# Nanobody design against a helix-and-loop site on a PIN domain

The site on this PIN domain protein from Terriglobia posed a mixed chemical problem. Aliphatic side chains lay beside acidic residues, glutamines and exposed backbone, so a binder had to cover nonpolar surface while replacing the hydrogen bonds that polar groups would otherwise make with water. All structures and binding effects described here were inferred by computation, not observed.

Target sequence: MVTYIDTNTVIFLHGGRLDRISTKAQGQIDTSDLAISPMVLLEIQMLYEKGKIKYDANRILSDLNQQIGLSVCQISMTSVVNSALAMSWTRDPGDRLITANAHANNESPLITSDRNIQDHYQNTIW

Starting nanobody: QVQLQESGGGLVQPGGSLRLSCAASGTRSRFLYMGWYRQAPGKERELVASIFMSINIKYAESVEGRFTISRDNVKNTLYLQMNSLKPEDTAMYYCRDKILSSWGQGTQVTVSS

Predicted complex (target, then binder):
């Protein structure tokens, strides 16, 4: 079973900020195969470009792939967008595509602290 | 169920060295966040060192520069190399899985002349 992880949690995990990650999420990360939507990589890169984080997306992915086997989901964008079409509860394209990616993968678990996602995607973990 | 077994404790003179090991086994887990704690007689259990993956290592101020935490992910074994030991390092040393809040049974370290 693959668990998906949102952008903020990836950043906290890479930075060792376990104080920012719930105990339940830490347990899921410790025991599951882990993946991210490609949209997470784009969001990380944009944060790096704004000076909000120290390392770019390629560095963070390489480190976490090496340390915990984090992979990038390769499901087609069409499949993800088809799942996203019904997600009118958010206008944020990043949140929408990240959630839809987990949904399109057999409603896989998604680790997120975002309340709006938690309220509307049944298989969130936090 | 996670099982943690410490070993490597013993009696050593001041200035000496010991290497503690903690073998981790049990349920599906990467043991991502591990630590060594110690408890001296009459004192509370305190963090000595922790390691998250291979990225985030922290030491108690009293042991920094003398102790080194490390891990072997193939063997799921956590290590504590303790150098330049002092009588105040005398304690029962415990391995902890910090995510599952599981403890080992402890191994005694006694530093005495």
């Amino acid at each position: 079973m693959v668990t998906y992880i949102d952008t903020n949690t990836v950043i906290f995990l890479h930075g060792g900020r376990l104080d920012r990650i719930s105990t339940k999420a830490q347990g899921q990360i410790d025991t599951s195969d882990l993946a991210i939507s490609p949209m997470v990589l784009l969001e990380i890169q944009m944060l790096y470009e704004k000076g909000k984080i120290k390392y770019d997306a390629n560095r963070i992915l390489s480190d976490l792939n090496q340390q915990i086997g984090l992979s990038v989901c390769q499901i087609s964008m069409t499949s993800v967008v088809n799942s996203a079409l019904a997600m009118s509860w958010t206008r944020d394209p990043g949140d929408r595509l990240i959630t839809a990616n987990a949904h399109a993968n057999n409603e896989s678990p998604l680790i997120t602290s975002d309340r709006n996602i938690q309220d509307h995607y049944q298989n969130t973990i936090w | 169920q996670v099982q943690l077994q410490e070993s490597g404790g013993g009696l050593v003179q001041p200035g000496g060295s010991l290497r503690l090991s903690c073998a981790a086994s049990g349920t599906r887990s990467r043991f991502l966040y591990m630590g060594w704690y110690r408890q001296a007689p009459g004192k509370e259990r305190e963090l000595v060192a922790s390691i998250f993956m291979s990225i985030n290592i922290k030491y108690a101020e009293s042991v920094e520069g003398r102790f080194t935490i490390s891990r072997d992910n193939v063997k799921n074994t956590l290590y504590l190399q303790m150098n330049s030991l002092k009588p105040e390092d005398t304690a029962m040393y415990y391995c902890r899985d910090k995510i599952l809040s599981s403890w080992g049974q402890g191994t005694q370290v006694t530093v005495s002349s």

Numbering runs sequentially along each chain, without an antibody scheme. At the start, the binder's CDR1 gathered around target Asp30, while CDR2 reached from target Gly16 and Leu18 across to Gln67 and Ile68. Each mutant was compared with the parent sequence, meaning the best design up to that point, and edits were carried forward only where stated.

## CDR1 and CDR2 across the site

The first mutant combined binder Ser29 to Ile with Tyr33 to His and was computed to be strongly unfavorable. Ser29 had hydrogen-bonded to target Asp30, and Tyr33 had rested against target Leu18. The mutant could not be placed reliably on the target. Loss of the serine hydroxyl or a smaller, more polar ring beside the leucine could each have been responsible.

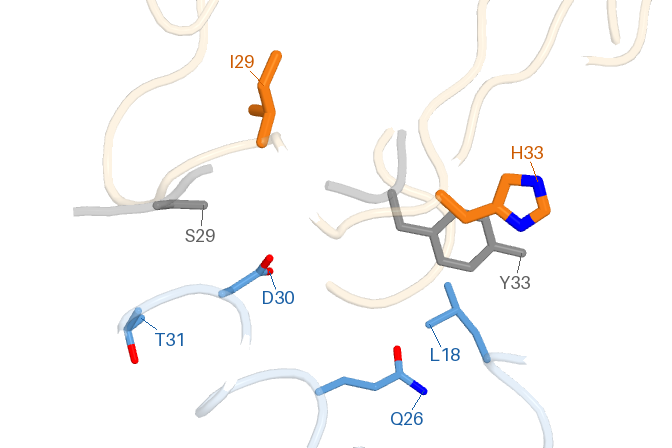
Binder Ser29 to Ile and Tyr33 to His, with old side chains in gray, new ones in orange, and target Leu18, Gln26, Asp30 and Thr31 in blue. Throughout, dashed lines are the polar contacts of just the one model drawn; some don't hold up in repeat predictions, and the text doesn't count them.

Binder Ser54 to Thr, together with Ile55 to Leu, was computed to be about neutral. Thr54 kept the backbone hydrogen bond to target Gln67 and added side-chain hydrogen bonding and packing there. Leu55, like the isoleucine, only grazed the target. The extra contacts brought no evident benefit.

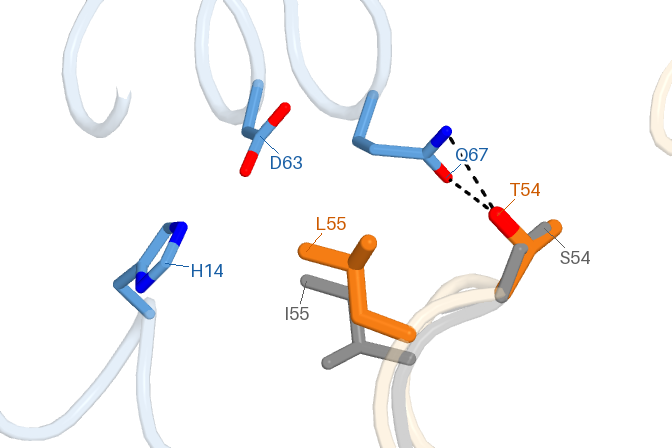
Binder Ser54 to Thr and Ile55 to Leu beside target His14, Asp63 and Gln67.

Changing binder Met53 to Phe was computed to be unfavorable. The methionine had lain against target Gln67 and Ile68, whereas the mutant had no dependable modelled position. A rigid ring may have fitted this surface less readily than a flexible chain.

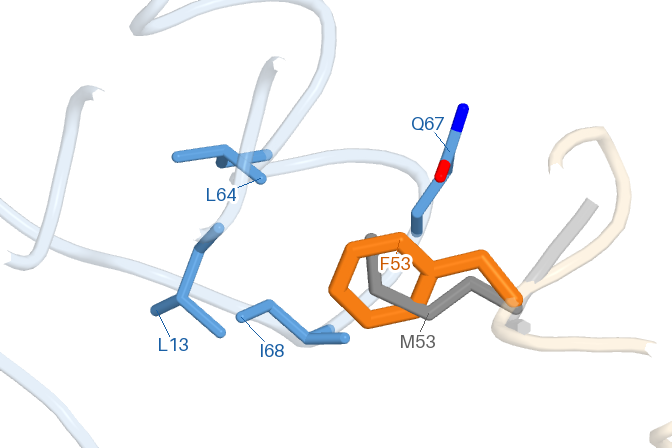
Binder Met53 to Phe near target Leu13, Leu64, Gln67 and Ile68.

For binder Phe31 to Ile with Phe52 to Arg, the computed effect was highly unfavorable. Phe31 had bonded to target Asp30 through its backbone, and Phe52 had covered target Leu13, Gly16 and Leu18. No trustworthy complex emerged. Placing a charge on that nonpolar patch was a plausible cause, although the edits were not separated.

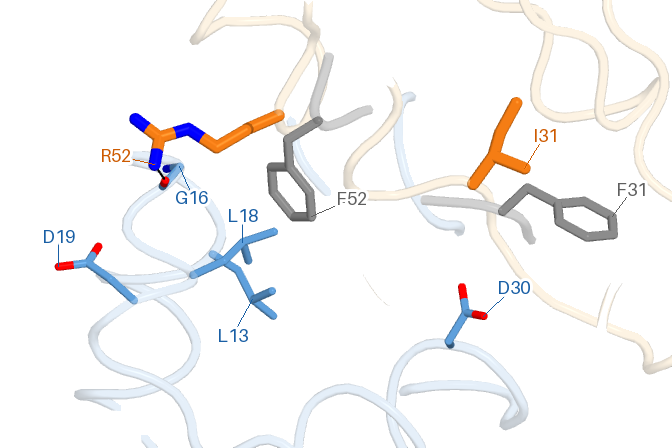
Binder Phe31 to Ile and Phe52 to Arg with target Leu13, Gly16, Leu18 and Asp30.

## CDR1 around target Asp30

Binder Arg30 to Tyr was computed to be very unfavorable. The arginine had hydrogen-bonded to the backbone of target Ile29, Asp30 and Ser32 at the end of a helix, and had leaned on target Ile68. The mutant's placement was uncertain. Free carbonyls at a helix end suit a flexible, positively charged donor, a role that tyrosine probably could not fill.

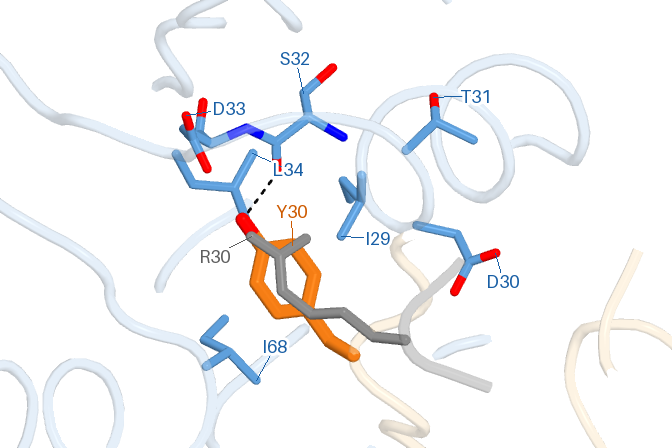
Binder Arg30 to Tyr beside target Ile29 through Leu34 and Ile68.

Pairing binder Arg28 to Tyr with Ser29 to Gly gave a strongly unfavorable computed result. Arg28 had only brushed target Thr31, while Ser29 had bonded to target Asp30. Without a reliable model of the mutant complex, the cost could not be assigned to either edit.

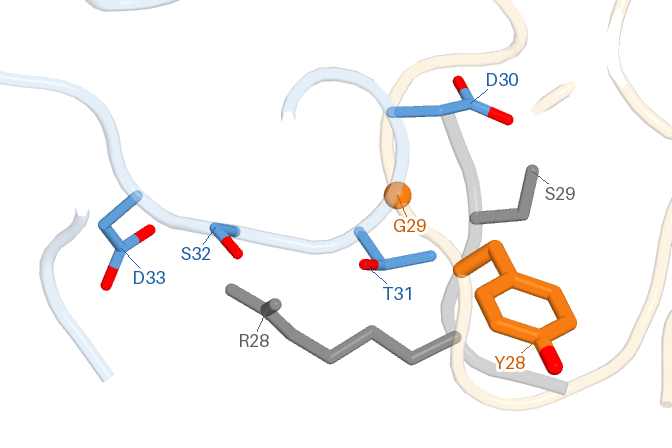
Binder Arg28 to Tyr and Ser29 to Gly near target Asp30 through Asp33.

The mutant carrying binder Arg30 to Lys and Ile55 to Thr was computed to be strongly favorable and became the parent sequence. Lys30 kept the bonds to the backbone of target Ile29 and Ser32 and the contact with target Ile68. At target Asp30, its main-chain bonds persisted while its side chain traded a hydrogen bond for packing. Thr55 lightly touched target His14, Gly15 and Gly16, and binder Ser54 lost its backbone bond to target Gln67. A compact amine may have suited the helix end, or threonine the exposed backbone near it, but neither edit was tested alone.

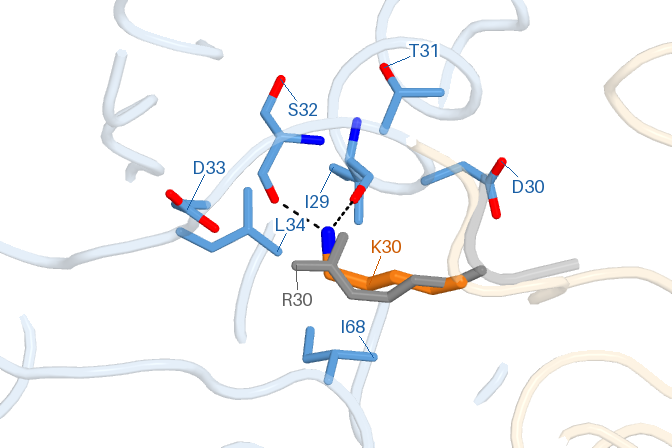
Binder Arg30 to Lys beside target Ile29 through Leu34 and Ile68.

Binder Phe31 to Leu was computed to be favorable and was carried forward. Both residues made the same backbone hydrogen bond to target Asp30. The differences appeared in CDR2, where binder Phe52 reached target Ile21, binder Met53 reached target Leu13, and binder Ser54 hydrogen-bonded to target Gln67. The smaller side chain may have let the neighboring loop settle more closely.

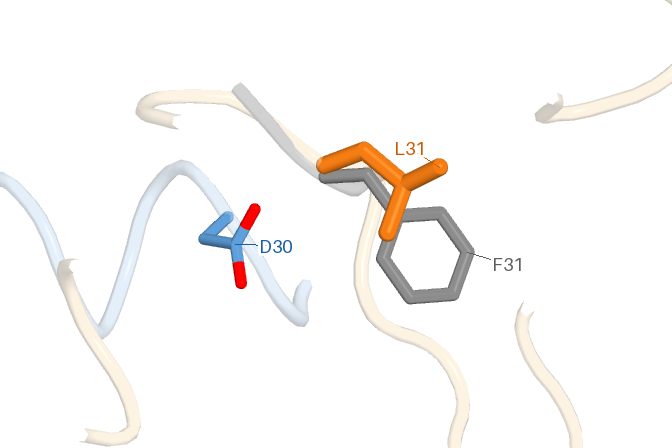
Binder Phe31 to Leu with target Asp30.

## The CDR2 turn and CDR3

The computed effect of binder Thr55 to Gly was highly unfavorable. In this parent sequence, Thr55 had hydrogen-bonded to the backbone of target Gly16, and the mutant found no convincing placement. Isoleucine and leucine had been tolerated without that bond, so added loop flexibility from glycine may also have mattered.

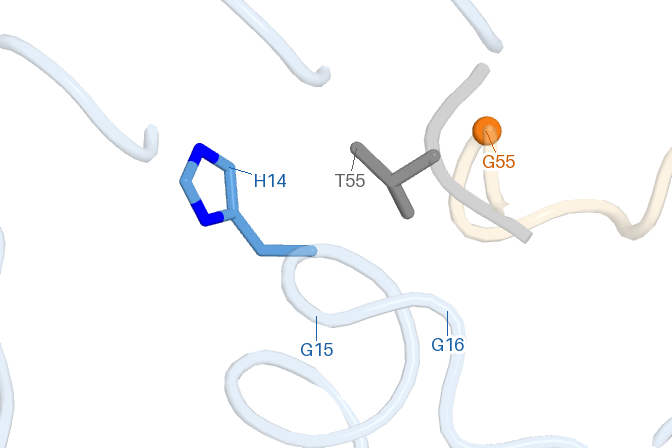
Binder Thr55 to Gly, overlaid on the earlier design's pose, with target His14, Gly15 and Gly16.

In CDR3, binder Leu100 to Ser was computed to be favorable, and the edit joined the parent sequence. Neither residue made a persistent contact with the target, so the contacts did not explain the gain.

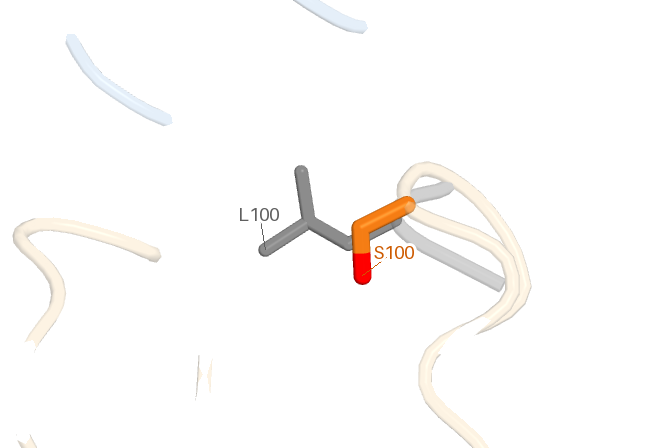
Binder Leu100 to Ser, with no target residue close enough to be drawn.

Changing binder Asn56 to Tyr was computed to be strongly unfavorable. The asparagine had nestled against target Gly16 and bonded to its backbone. Tyrosine lay over target Gly15 and Gly16 and bonded to the backbone of target His14 instead. Binder Phe52, Ser54 and Thr55 lost their contacts with target Ile21, Gln67 and Gly15, respectively, suggesting that the ring displaced the rest of the loop.

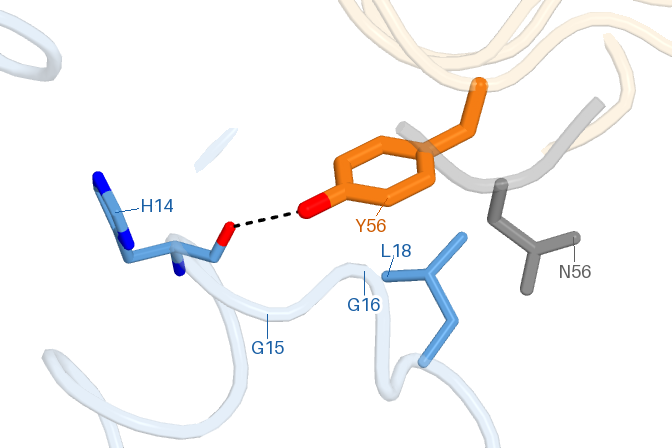
Binder Asn56 to Tyr beside target His14, Gly15, Gly16 and Leu18.

## The nonpolar patches and neighboring CDR1 positions

Together, binder Ser29 to His and Met53 to Trp were computed to be very unfavorable. His29 still bonded to target Asp30 and also packed against it. Trp53 kept target Gln67 but gave up the methionine's contacts with target Leu13 and Ile68. Although binder Lys30 gained a bond to the backbone of target Asp30, binder Leu32 lost its backbone bond to that residue. Binder Phe52 and Thr55 also lost their links to target Ile21 and Gly15. Poor fit of a ring at position 53 would agree with the phenylalanine mutant, but the histidine could have contributed.

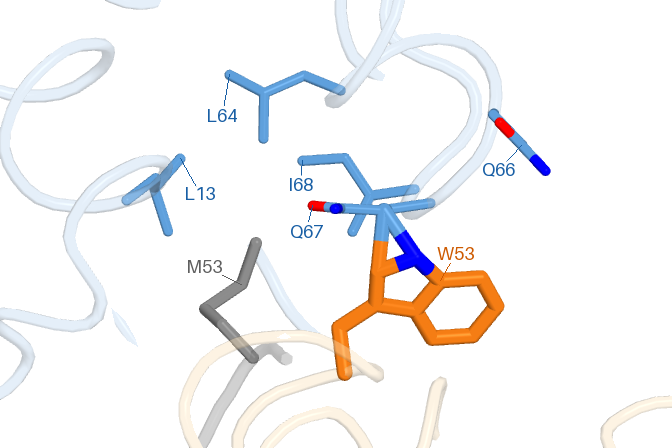
Binder Met53 to Trp near target Leu13, Leu64, Gln66, Gln67 and Ile68.

A strongly unfavorable result was computed for binder Lys30 to Pro with Tyr33 to Glu. No reliable complex was obtained. Proline lacked both the amine and the backbone NH available to lysine for bonding around target Asp30, and glutamate put a charge where a ring had met target Leu18. Either change could have been enough.

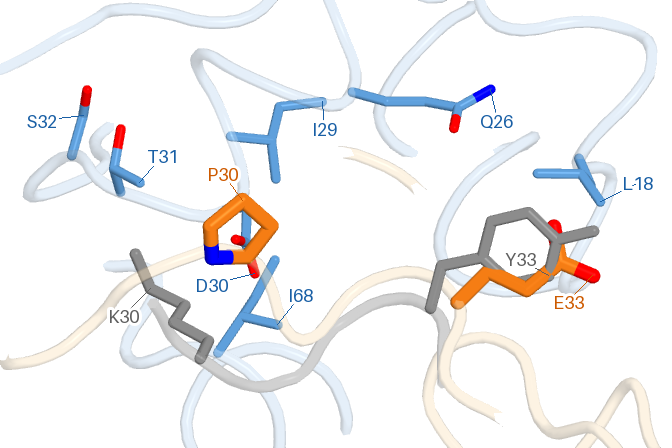
Binder Lys30 to Pro and Tyr33 to Glu, overlaid on the earlier design's pose, with target Leu18, Ile29, Asp30, Ser32 and Ile68.

Binder Tyr33 to Arg, made alone, was computed to be highly unfavorable. Tyrosine had covered target Leu18, and the arginine mutant could not be positioned with confidence. This suggested a need for a large, uncharged side chain here, consistent with the paired mutants containing histidine or glutamate.

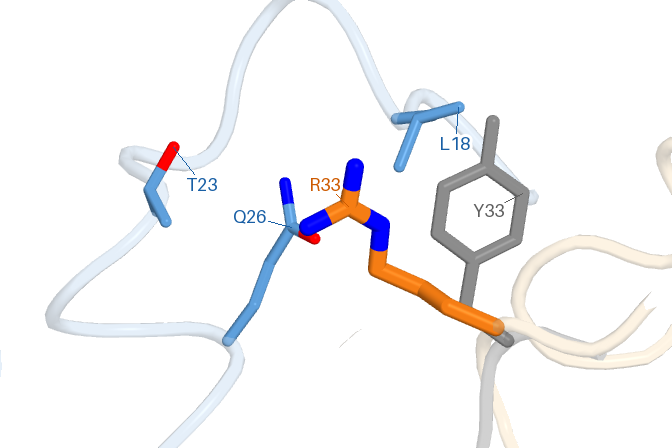
Binder Tyr33 to Arg, overlaid on the earlier design's pose, with target Leu18, Thr23 and Gln26.

## The polar edges

Binder Asn56 to His was computed to be very unfavorable. Like tyrosine, histidine lay over target Gly15 and Gly16 and moved the hydrogen bond from the backbone of target Gly16 to that of His14. Binder Leu32 gained target Ile68, and binder Met53 shifted from target Leu13 to Leu64, while binder Phe52 and Ser54 again lost target Ile21 and Gln67. Both rings seemed to disturb a loop arrangement that the small amide allowed.

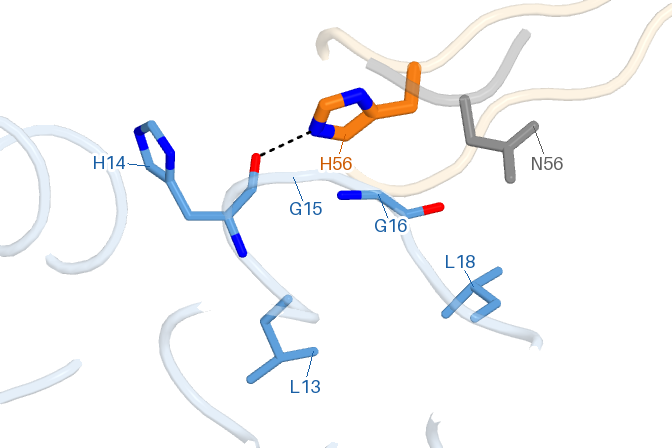
Binder Asn56 to His beside target Leu13 through Gly16 and Leu18.

For binder Arg28 to Leu, the computed outcome was strongly unfavorable. Though peripheral in the starting design, Arg28 had formed a salt bridge with target Asp33 in this parent sequence. Leucine offered only packing against target Thr31, apparently a poor exchange for the charge pair.

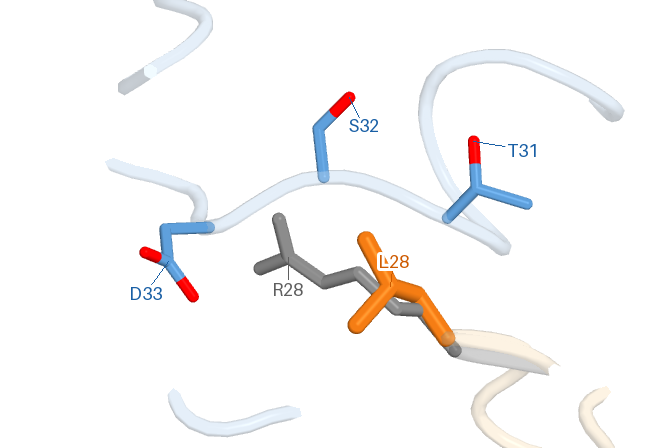
Binder Arg28 to Leu near target Thr31, Ser32 and Asp33.

Binder Ser29 to Gly, this time alone, was computed to be highly unfavorable. The hydrogen bond to target Asp30 gave way to a glancing contact. Binder Thr55 also lost its bond to target Gly15, and binder framework residue Asn73 its packing on target Gln67. The hydroxyl probably helped set the binder's position, although a looser backbone could have contributed.

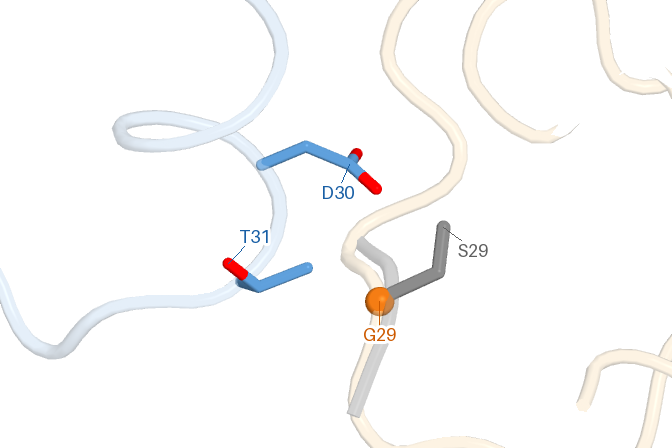
Binder Ser29 to Gly with target Asp30 and Thr31.

## The whole interface

The best design carried binder Arg30 to Lys, Phe31 to Leu, Ile55 to Thr and Leu100 to Ser. It was computed to be far more favorable than the start, and its interface was predicted with confidence.

Final nanobody: QVQLQESGGGLVQPGGSLRLSCAASGTRSKLLYMGWYRQAPGKERELVASIFMSTNIKYAESVEGRFTISRDNVKNTLYLQMNSLKPEDTAMYYCRDKISSSWGQGTQVTVSS

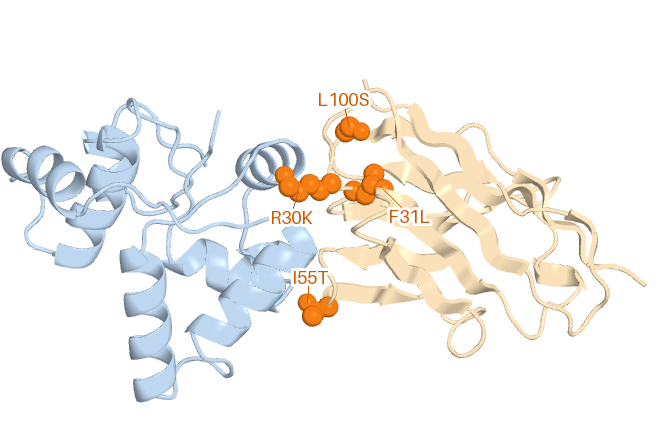
The final complex, with the target in pale blue, the binder in pale orange and side chains that differ from the start as orange spheres.

In the binder's CDR1, the predictions favored donors and positive charge: Arg28 facing target Asp33, Ser29 bonding to target Asp30, and Lys30 reaching the backbone at the helix end. The main chain of binder positions 30 to 32 also held target Asp30, with leucine preferred to phenylalanine at 31.

Over the target's leucines and isoleucines, they favored uncharged packing from binder Tyr33, Phe52 and a flexible Met53. Small polar residues at binder positions 54 to 56 suited target Gln67 and the backbone of target Gly15 and Gly16. Serine was preferred to leucine at binder position 100 for no visible reason.

The predictions argued against rings at binder positions 30, 53 and 56, glycine at 29 or 55, leucine at 28, and charge at 33 or, less certainly, 52. Larger side chains that made new local contacts were poor trades when the neighboring residues lost theirs.